Engineer: How does an antibody grip a surface where arginines, an aspartate and aromatic rings lie close together? That is the problem at this site on a cold-shock protein from a Deltaproteobacteria bacterium.

Target: MNDVAPPVTAAADDPRSRFYQGTILRLYSGSRSGLVRTGSGRDVPFAMSDVRLLGTDRGFAALREGMQVGFDLGWTSRGRRVTTIRLFD

Starting Fv, numbered sequentially along each chain: VH: EVQLVESGGGLVRPGRSLRLSCTVSGFTFSNYGMSWVRQAPGKGLEWISFINSEARGYTKEYAASVKGRFTISRDDSKNIAYLQMNSLKTEDTAVYYCTRWIDSSKPNSDDLAMDVWGQGTTVTVSS VL: DIQMTQSPSSLSASVGDRVTITCRTSQDVKKDLAWYQQKPGKAPKLLIFDATKLHTGVPSRFSGSGSGTVFTLTISSLQPEDFAAYYCQQLYSPPLTFGQGTRLEIK

In silico complex, binder last:
Amino acid sequence: MNDVAPPVTAAADDPRSRFYQGTILRLYSGSRSGLVRTGSGRDVPFAMSDVRLLGTDRGFAALREGMQVGFDLGWTSRGRRVTTIRLFD
Amino acid sequence: EVQLVESGGGLVRPGRSLRLSCTVSGFTFSNYGMSWVRQAPGKGLEWISFINSEARGYTKEYAASVKGRFTISRDDSKNIAYLQMNSLKTEDTAVYYCTRWIDSSKPNSDDLAMDVWGQGTTVTVSS
Amino acid sequence: DIQMTQSPSSLSASVGDRVTITCRTSQDVKKDLAWYQQKPGKAPKLLIFDATKLHTGVPSRFSGSGSGTVFTLTISSLQPEDFAAYYCQQLYSPPLTFGQGTRLEIK
């Protein structure tokens, strides 16, 4: 029997491996906020006041409903919310 | 087999320090967040600290009762989580459990729970 | 801090009984709630997460329900090994507080 090689994993620096993957479900332009649908089907809110937006310099205007994004969750003063959104294109 | 083994408990006087260790095995430690939870004699459970996984930047949280006195840390290369407890008070007397959180490295997981617990180590703070 | 109140604080029941334990939160925690079982002298064990999801290896007689501020743990047919303390925990906002516990005793 040959040795089983360890699984190949993404490099630690790969930006996509660093984030959860999700979809912008809803945007509310008046409050600069929205919802991200997670891979598990949960809808998690964000507000731009709590979010570090990466991969663009256009801010909220870069976001579109249906856009696939990287994201992280965190605890905020308003509970558990999206705290990072990363655009890859 | 997944195991968490706490050590470093003992009897100490108020104002002194202790460092607790949680040695883990049976899983890829760097993929998991960890917490310390304590239980005073005859009392309920109190969450006291959290440290996130490598993928989530090792972020930390503390209960107000220990913030500024206790420090959670981890060494992923040694498979050990730590709780440094400074300025100990009699009300810190408890069994201290280390806990593992559900795997946070997976891209589609947003579940929260402490799914594996150690058997605890006892800290007694008395004069 | 989010306060967590369990009811009852203790109860006596017989093998085969249906048992319900309630956890009330002082703030909306969505579904970020877990239930744990602790037997005397032992570490706690996860039963339910995300308010309703059964943890792997937990018997199907255990179930969780609720969202927001009111949650229940139900044991549909009590077994001898179920006599223990039960704790809810909110995971919505630090500090990640536990309820005070419910002691379930044999009648």

Analyst: All structures and outcomes here come from computed predictions, not measured affinities. Each variant builds on the best design so far, the incumbent.

Engineer: Where does the variant with light-chain D32→T, Y92→G and S93→G land relative to the start?

Analyst: Far below it in predicted binding. Originally, light-chain D32 pairs with target R42 and R80, while light-chain Y92 lies against target R78, G79 and R80. The variant has no reliable pose, so blaming lost contacts or a floppier loop is only inference.

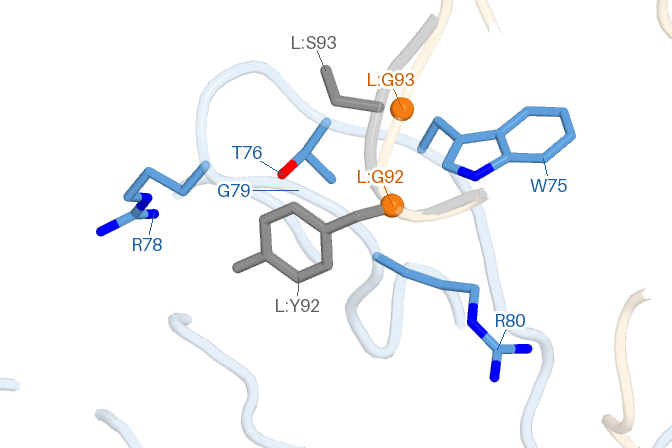
Light-chain Y92→G and S93→G overlaid on the earlier pose, with old side chains gray, new ones orange, and target W75, R78 and R80 blue. The close-ups each come from a single predicted structure, whose polar contacts are dashed; the text counts only contacts that most of the models share.

Engineer: True or false: with heavy-chain N52→R and light-chain K31→D and D32→Y, the antibody no longer binds as well.

Analyst: False; it is predicted to bind better and becomes the incumbent. Heavy-chain R52 and light-chain D31, at previously little-used positions, form salt bridges with target D72 and R42 respectively. Light-chain Y32 trades salt bridges for packing against target R42 and R80. Charge matching and aromatic packing may both contribute.

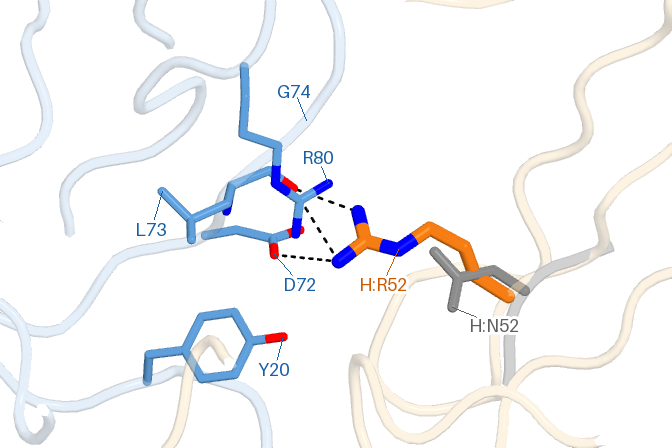
Heavy-chain N52→R with target D72, L73 and R80.

Engineer: Evaluate heavy-chain D103→N, D110→G and L112→F: better binder, worse or equivalent?

Analyst: A much worse binder, as modelled, with no trustworthy pose. In the incumbent, heavy-chain D110 hydrogen-bonds to target T38 and S40 and pairs with target R42, while heavy-chain L112 rests on target W75 and R80. Disturbing either could be costly.

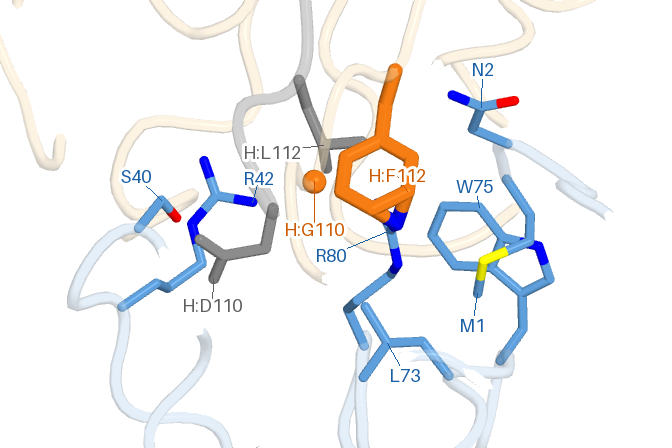
Heavy-chain D110→G and L112→F with target S40, R42, W75 and R80.

Engineer: Judge heavy-chain A55→L: does binding drop?

Analyst: No, predicted binding climbs, and the substitution stays. Alanine only grazes target R18, whereas leucine packs against it, probably thanks to its longer reach.

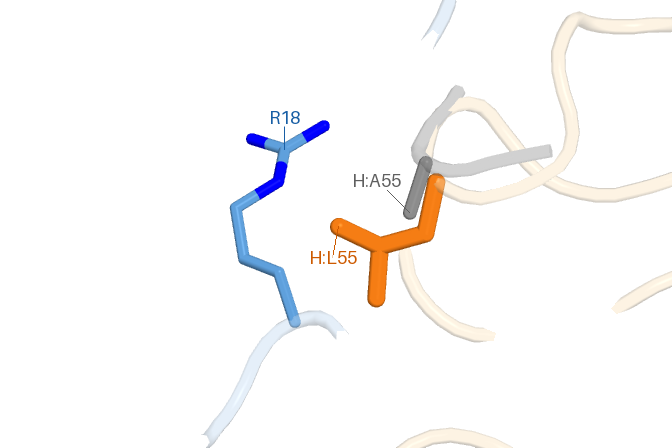
Heavy-chain A55→L with target R18, the old binder overlaid on the new pose.

Engineer: True or false: heavy-chain S105→T with light-chain P94→L changes binding very little.

Analyst: False; predicted binding improves, so both carry forward. Heavy-chain T105 has no lasting contact, and light-chain L94 meets target W75 as proline does. The contacts leave the gain unexplained.

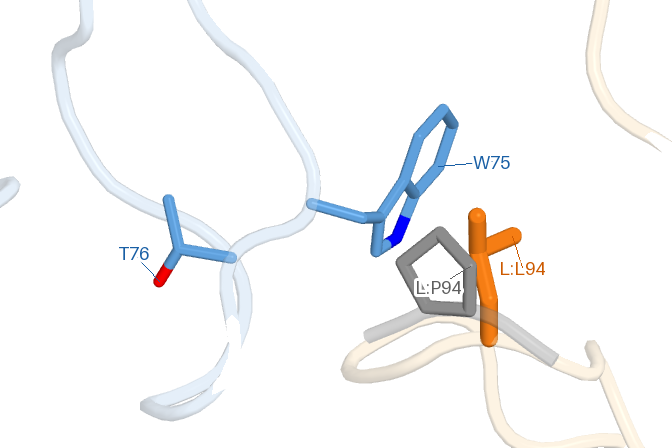
Light-chain P94→L with target W75 and T76.

Engineer: Do heavy-chain R52→V and light-chain Y32→Q and L96→M bring stronger binding?

Analyst: No, computed binding weakens. Heavy-chain V52 cannot pair with target D72, and light-chain Q32 hardly reaches target R42 and R80. Light-chain M96 still meets target W75, making the other two substitutions likelier causes.

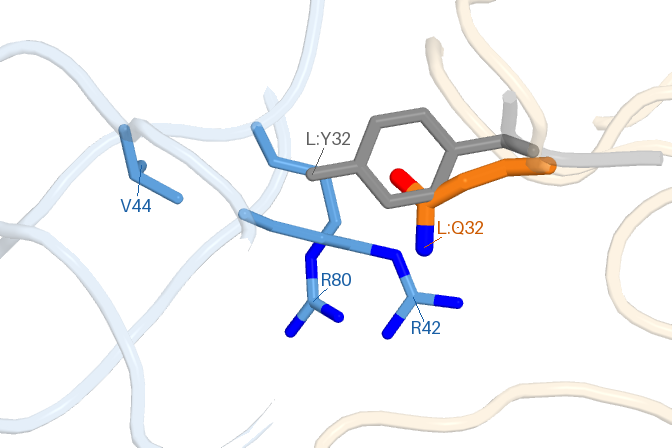
Light-chain Y32→Q with target R42, V44 and R80.

Engineer: Where do heavy-chain R56→L and light-chain Y92→H and L96→S land relative to the incumbent?

Analyst: Far below it, by prediction. Heavy-chain L56 loses arginine's hydrogen bond to the target R18 backbone, and light-chain H92 loses tyrosine's bonds to target R78 and R80. Light-chain S96 still touches target W75, though serine offers less nonpolar surface. All could contribute.

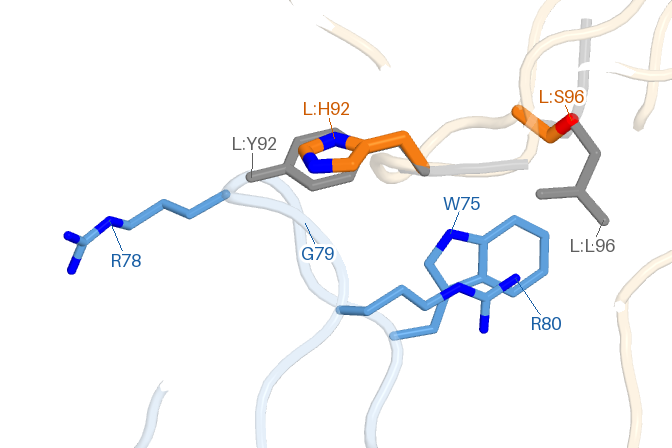
Light-chain Y92→H and L96→S with target W75, R78 and R80.

Engineer: True or false: with heavy-chain E54→K and light-chain Y32→D, binding falls short of the incumbent's.

Analyst: True, it is expected to bind far less well. Light-chain D32 regains salt bridges with target R42 and R80, perhaps a poor exchange for the ring's packing. The heavy-chain charge reversal makes no stable contact but could also matter near these arginines.

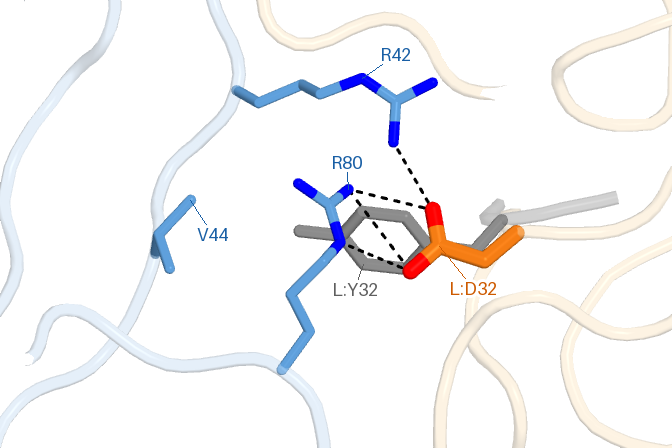
Light-chain Y32→D with target R42, V44 and R80.

Engineer: Evaluate heavy-chain G57→A with light-chain D50→N and Y92→W: better, worse or equivalent?

Analyst: A worse predicted binder. Light-chain N50 reduces a salt bridge with target R42 to a hydrogen bond. Light-chain W92 keeps most of tyrosine's contacts but not its bond to the target R78 backbone. Either loss may count.

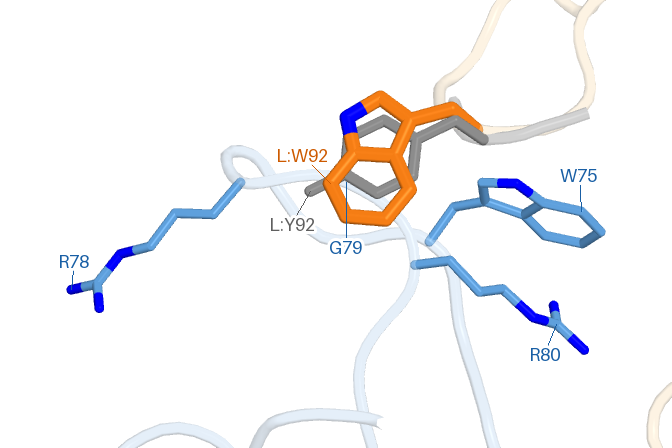
Light-chain Y92→W with target R78, G79 and R80.

Engineer: Judge heavy-chain D110→I: does binding drop?

Analyst: Yes, modelled binding drops. Isoleucine packs against target Y20, T38 and L73 but cannot make aspartate's hydrogen bonds to target T38 and S40. This lone substitution suggests that the spot prefers a polar partner to extra nonpolar contact.

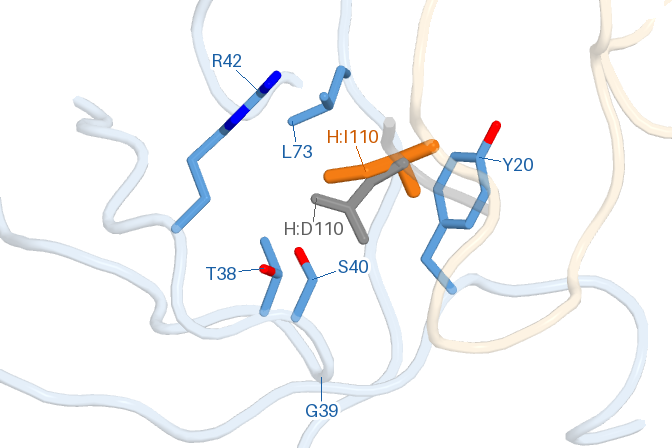
Heavy-chain D110→I with target Y20, T38, S40 and L73.

Engineer: True or false: light-chain L91→Y, S93→G and L94→H change binding very little.

Analyst: True, as predicted, and the incumbent stays. Light-chain H94 adds a backbone bond with target T76, and light-chain Y91 switches its backbone bond from target W75 to R80. Heavy-chain D110 leaves target T38 and S40 for R80, so gains and losses may cancel.

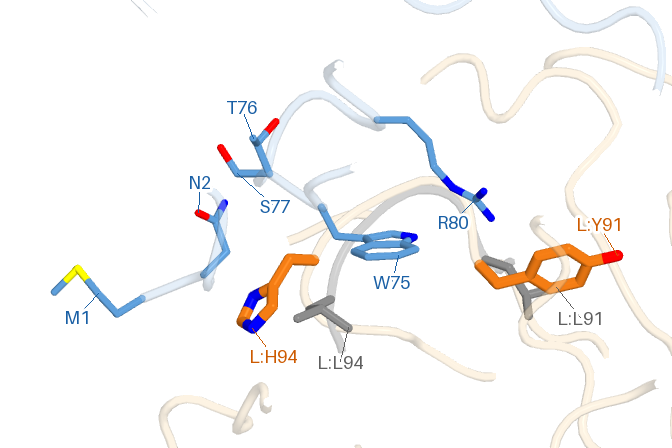
Light-chain L94→H and L91→Y with target W75, T76 and R80.

Engineer: Do heavy-chain G33→A and K106→D with light-chain S93→F bring stronger binding?

Analyst: Yes, stronger binding is predicted, and all three are kept. Light-chain F93 lies against target R78 and G79, on a loop that serine only brushes. Heavy-chain A33 and D106 make little or no contact, but heavy-chain P107 now engages target Y20 and Q21. Credit cannot be assigned to one substitution.

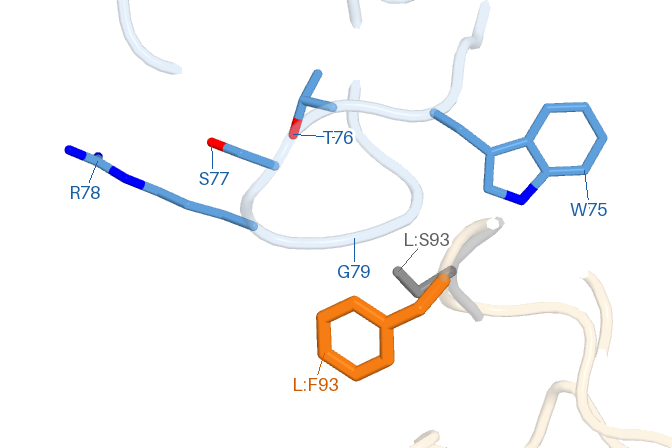
Light-chain S93→F with target W75, R78 and G79.

Engineer: Where does the variant with heavy-chain I102→K, S104→E and S109→N land?

Analyst: On par in predicted binding, so it is not adopted. Before and after, these positions at most skim target Y20, which may explain their tolerance.

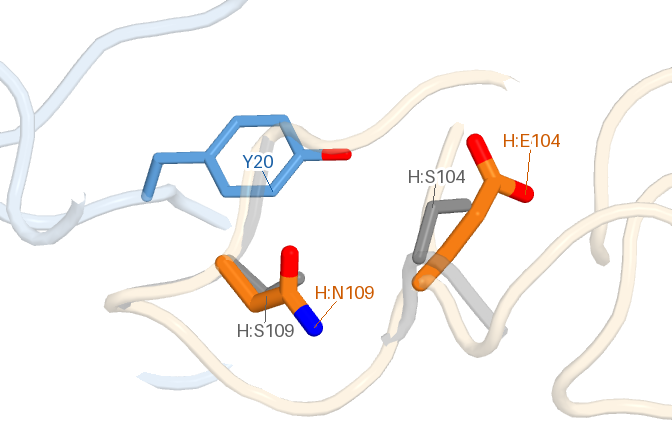
Heavy-chain S104→E and S109→N with target Y20.

Engineer: True or false: with heavy-chain S109→A and light-chain Y32→R and L96→V, the antibody no longer binds as well.

Analyst: True, it is predicted to bind less well. Light-chain R32 puts positive charge beside target R42, and the shorter light-chain V96 nearly loses target W75. Repulsion and poorer packing are both plausible causes.

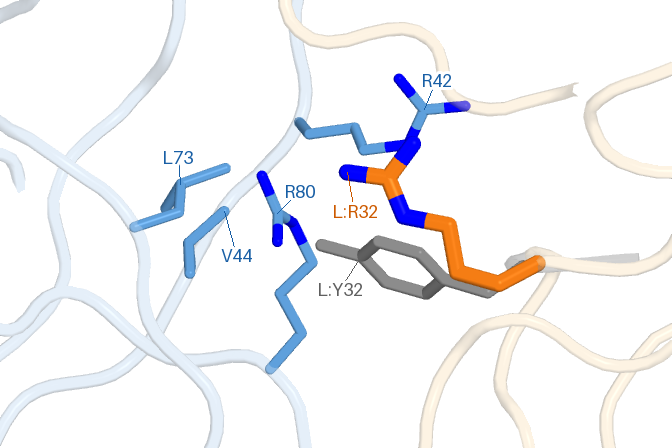
Light-chain Y32→R with target R42 and R80.

Engineer: Evaluate heavy-chain R52→K with light-chain K30→N: better, worse or equivalent?

Analyst: Worse, as computed. Heavy-chain K52 bonds to the target L73 backbone instead of pairing with target D72, so charge alone may not replace arginine's geometry. Light-chain N30 gains a backbone bond to target R42, but light-chain D31 loses its salt bridge there, another possible cause.

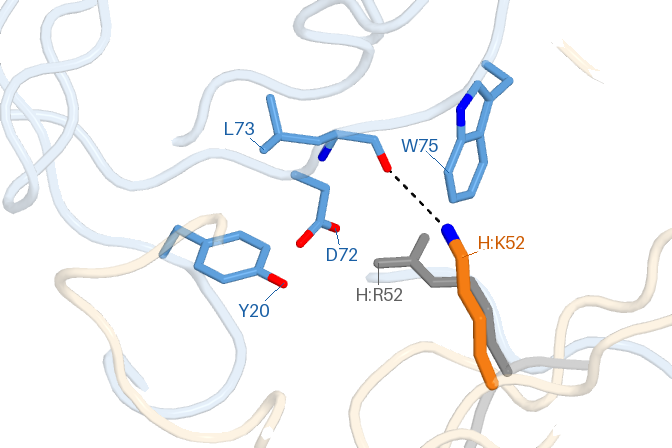
Heavy-chain R52→K with target D72 and L73.

Engineer: Judge heavy-chain R56→S with light-chain Y32→D and Y92→L: does binding drop?

Analyst: Yes, predicted binding drops sharply, and the pose shifts. Heavy-chain S56 gives up target R18 and Y20 for a hydrogen bond to target D72. Light-chain D32 again swaps packing for salt bridges, and light-chain L92 loses target G79. Shrinking three large side chains probably spoils the fit.

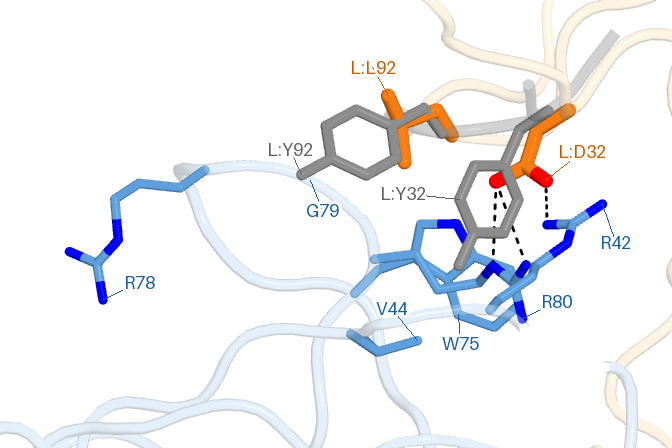
Light-chain Y92→L and Y32→D with target R42, G79 and R80.

Engineer: Which design comes out best?

Analyst: The one carrying heavy-chain G33→A, N52→R, A55→L, S105→T and K106→D, with light-chain K31→D, D32→Y, S93→F and P94→L. It is predicted to bind far better than the start, with a confidently modelled interface.

Sequence: VH: EVQLVESGGGLVRPGRSLRLSCTVSGFTFSNYAMSWVRQAPGKGLEWISFIRSELRGYTKEYAASVKGRFTISRDDSKNIAYLQMNSLKTEDTAVYYCTRWIDSTDPNSDDLAMDVWGQGTTVTVSS VL: DIQMTQSPSSLSASVGDRVTITCRTSQDVKDYLAWYQQKPGKAPKLLIFDATKLHTGVPSRFSGSGSGTVFTLTISSLQPEDFAAYYCQQLYFLPLTFGQGTRLEIK

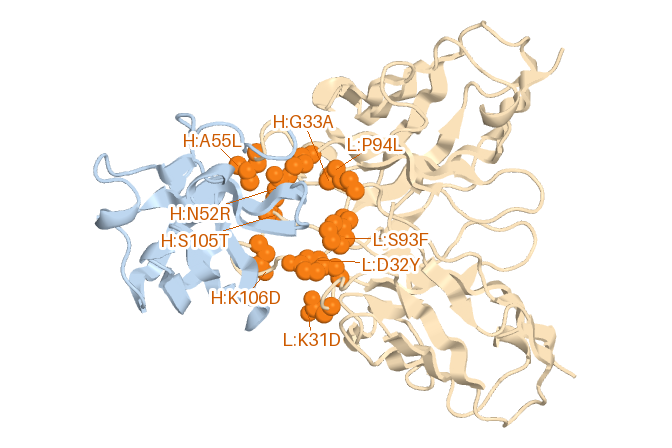
The final complex, with the target pale blue, the binder pale orange and substituted side chains as orange spheres.

Engineer: What does this target want from a binder?

Analyst: The predictions favor both acids and aromatic rings around the target's arginines: light-chain D31 and D50 pairing with target R42, and light-chain Y32, Y92 and F93 covering target R42, R78 and R80. They favor heavy-chain R52 opposite target D72, and heavy-chain L55 and R56 along target R18 and Y20. Target T38 and S40 suit a hydrogen-bond acceptor, heavy-chain D110, while target W75 sits among nonpolar heavy-chain F50 and light-chain L94 and L96.

They argue against a charged residue at light-chain 32, replacing light-chain Y92, shortening the heavy-chain arginines at 52 and 56, or making heavy-chain 110 nonpolar. Only the preferences at heavy-chain 55 and 110 rest on single substitutions; the others are inferred from combinations.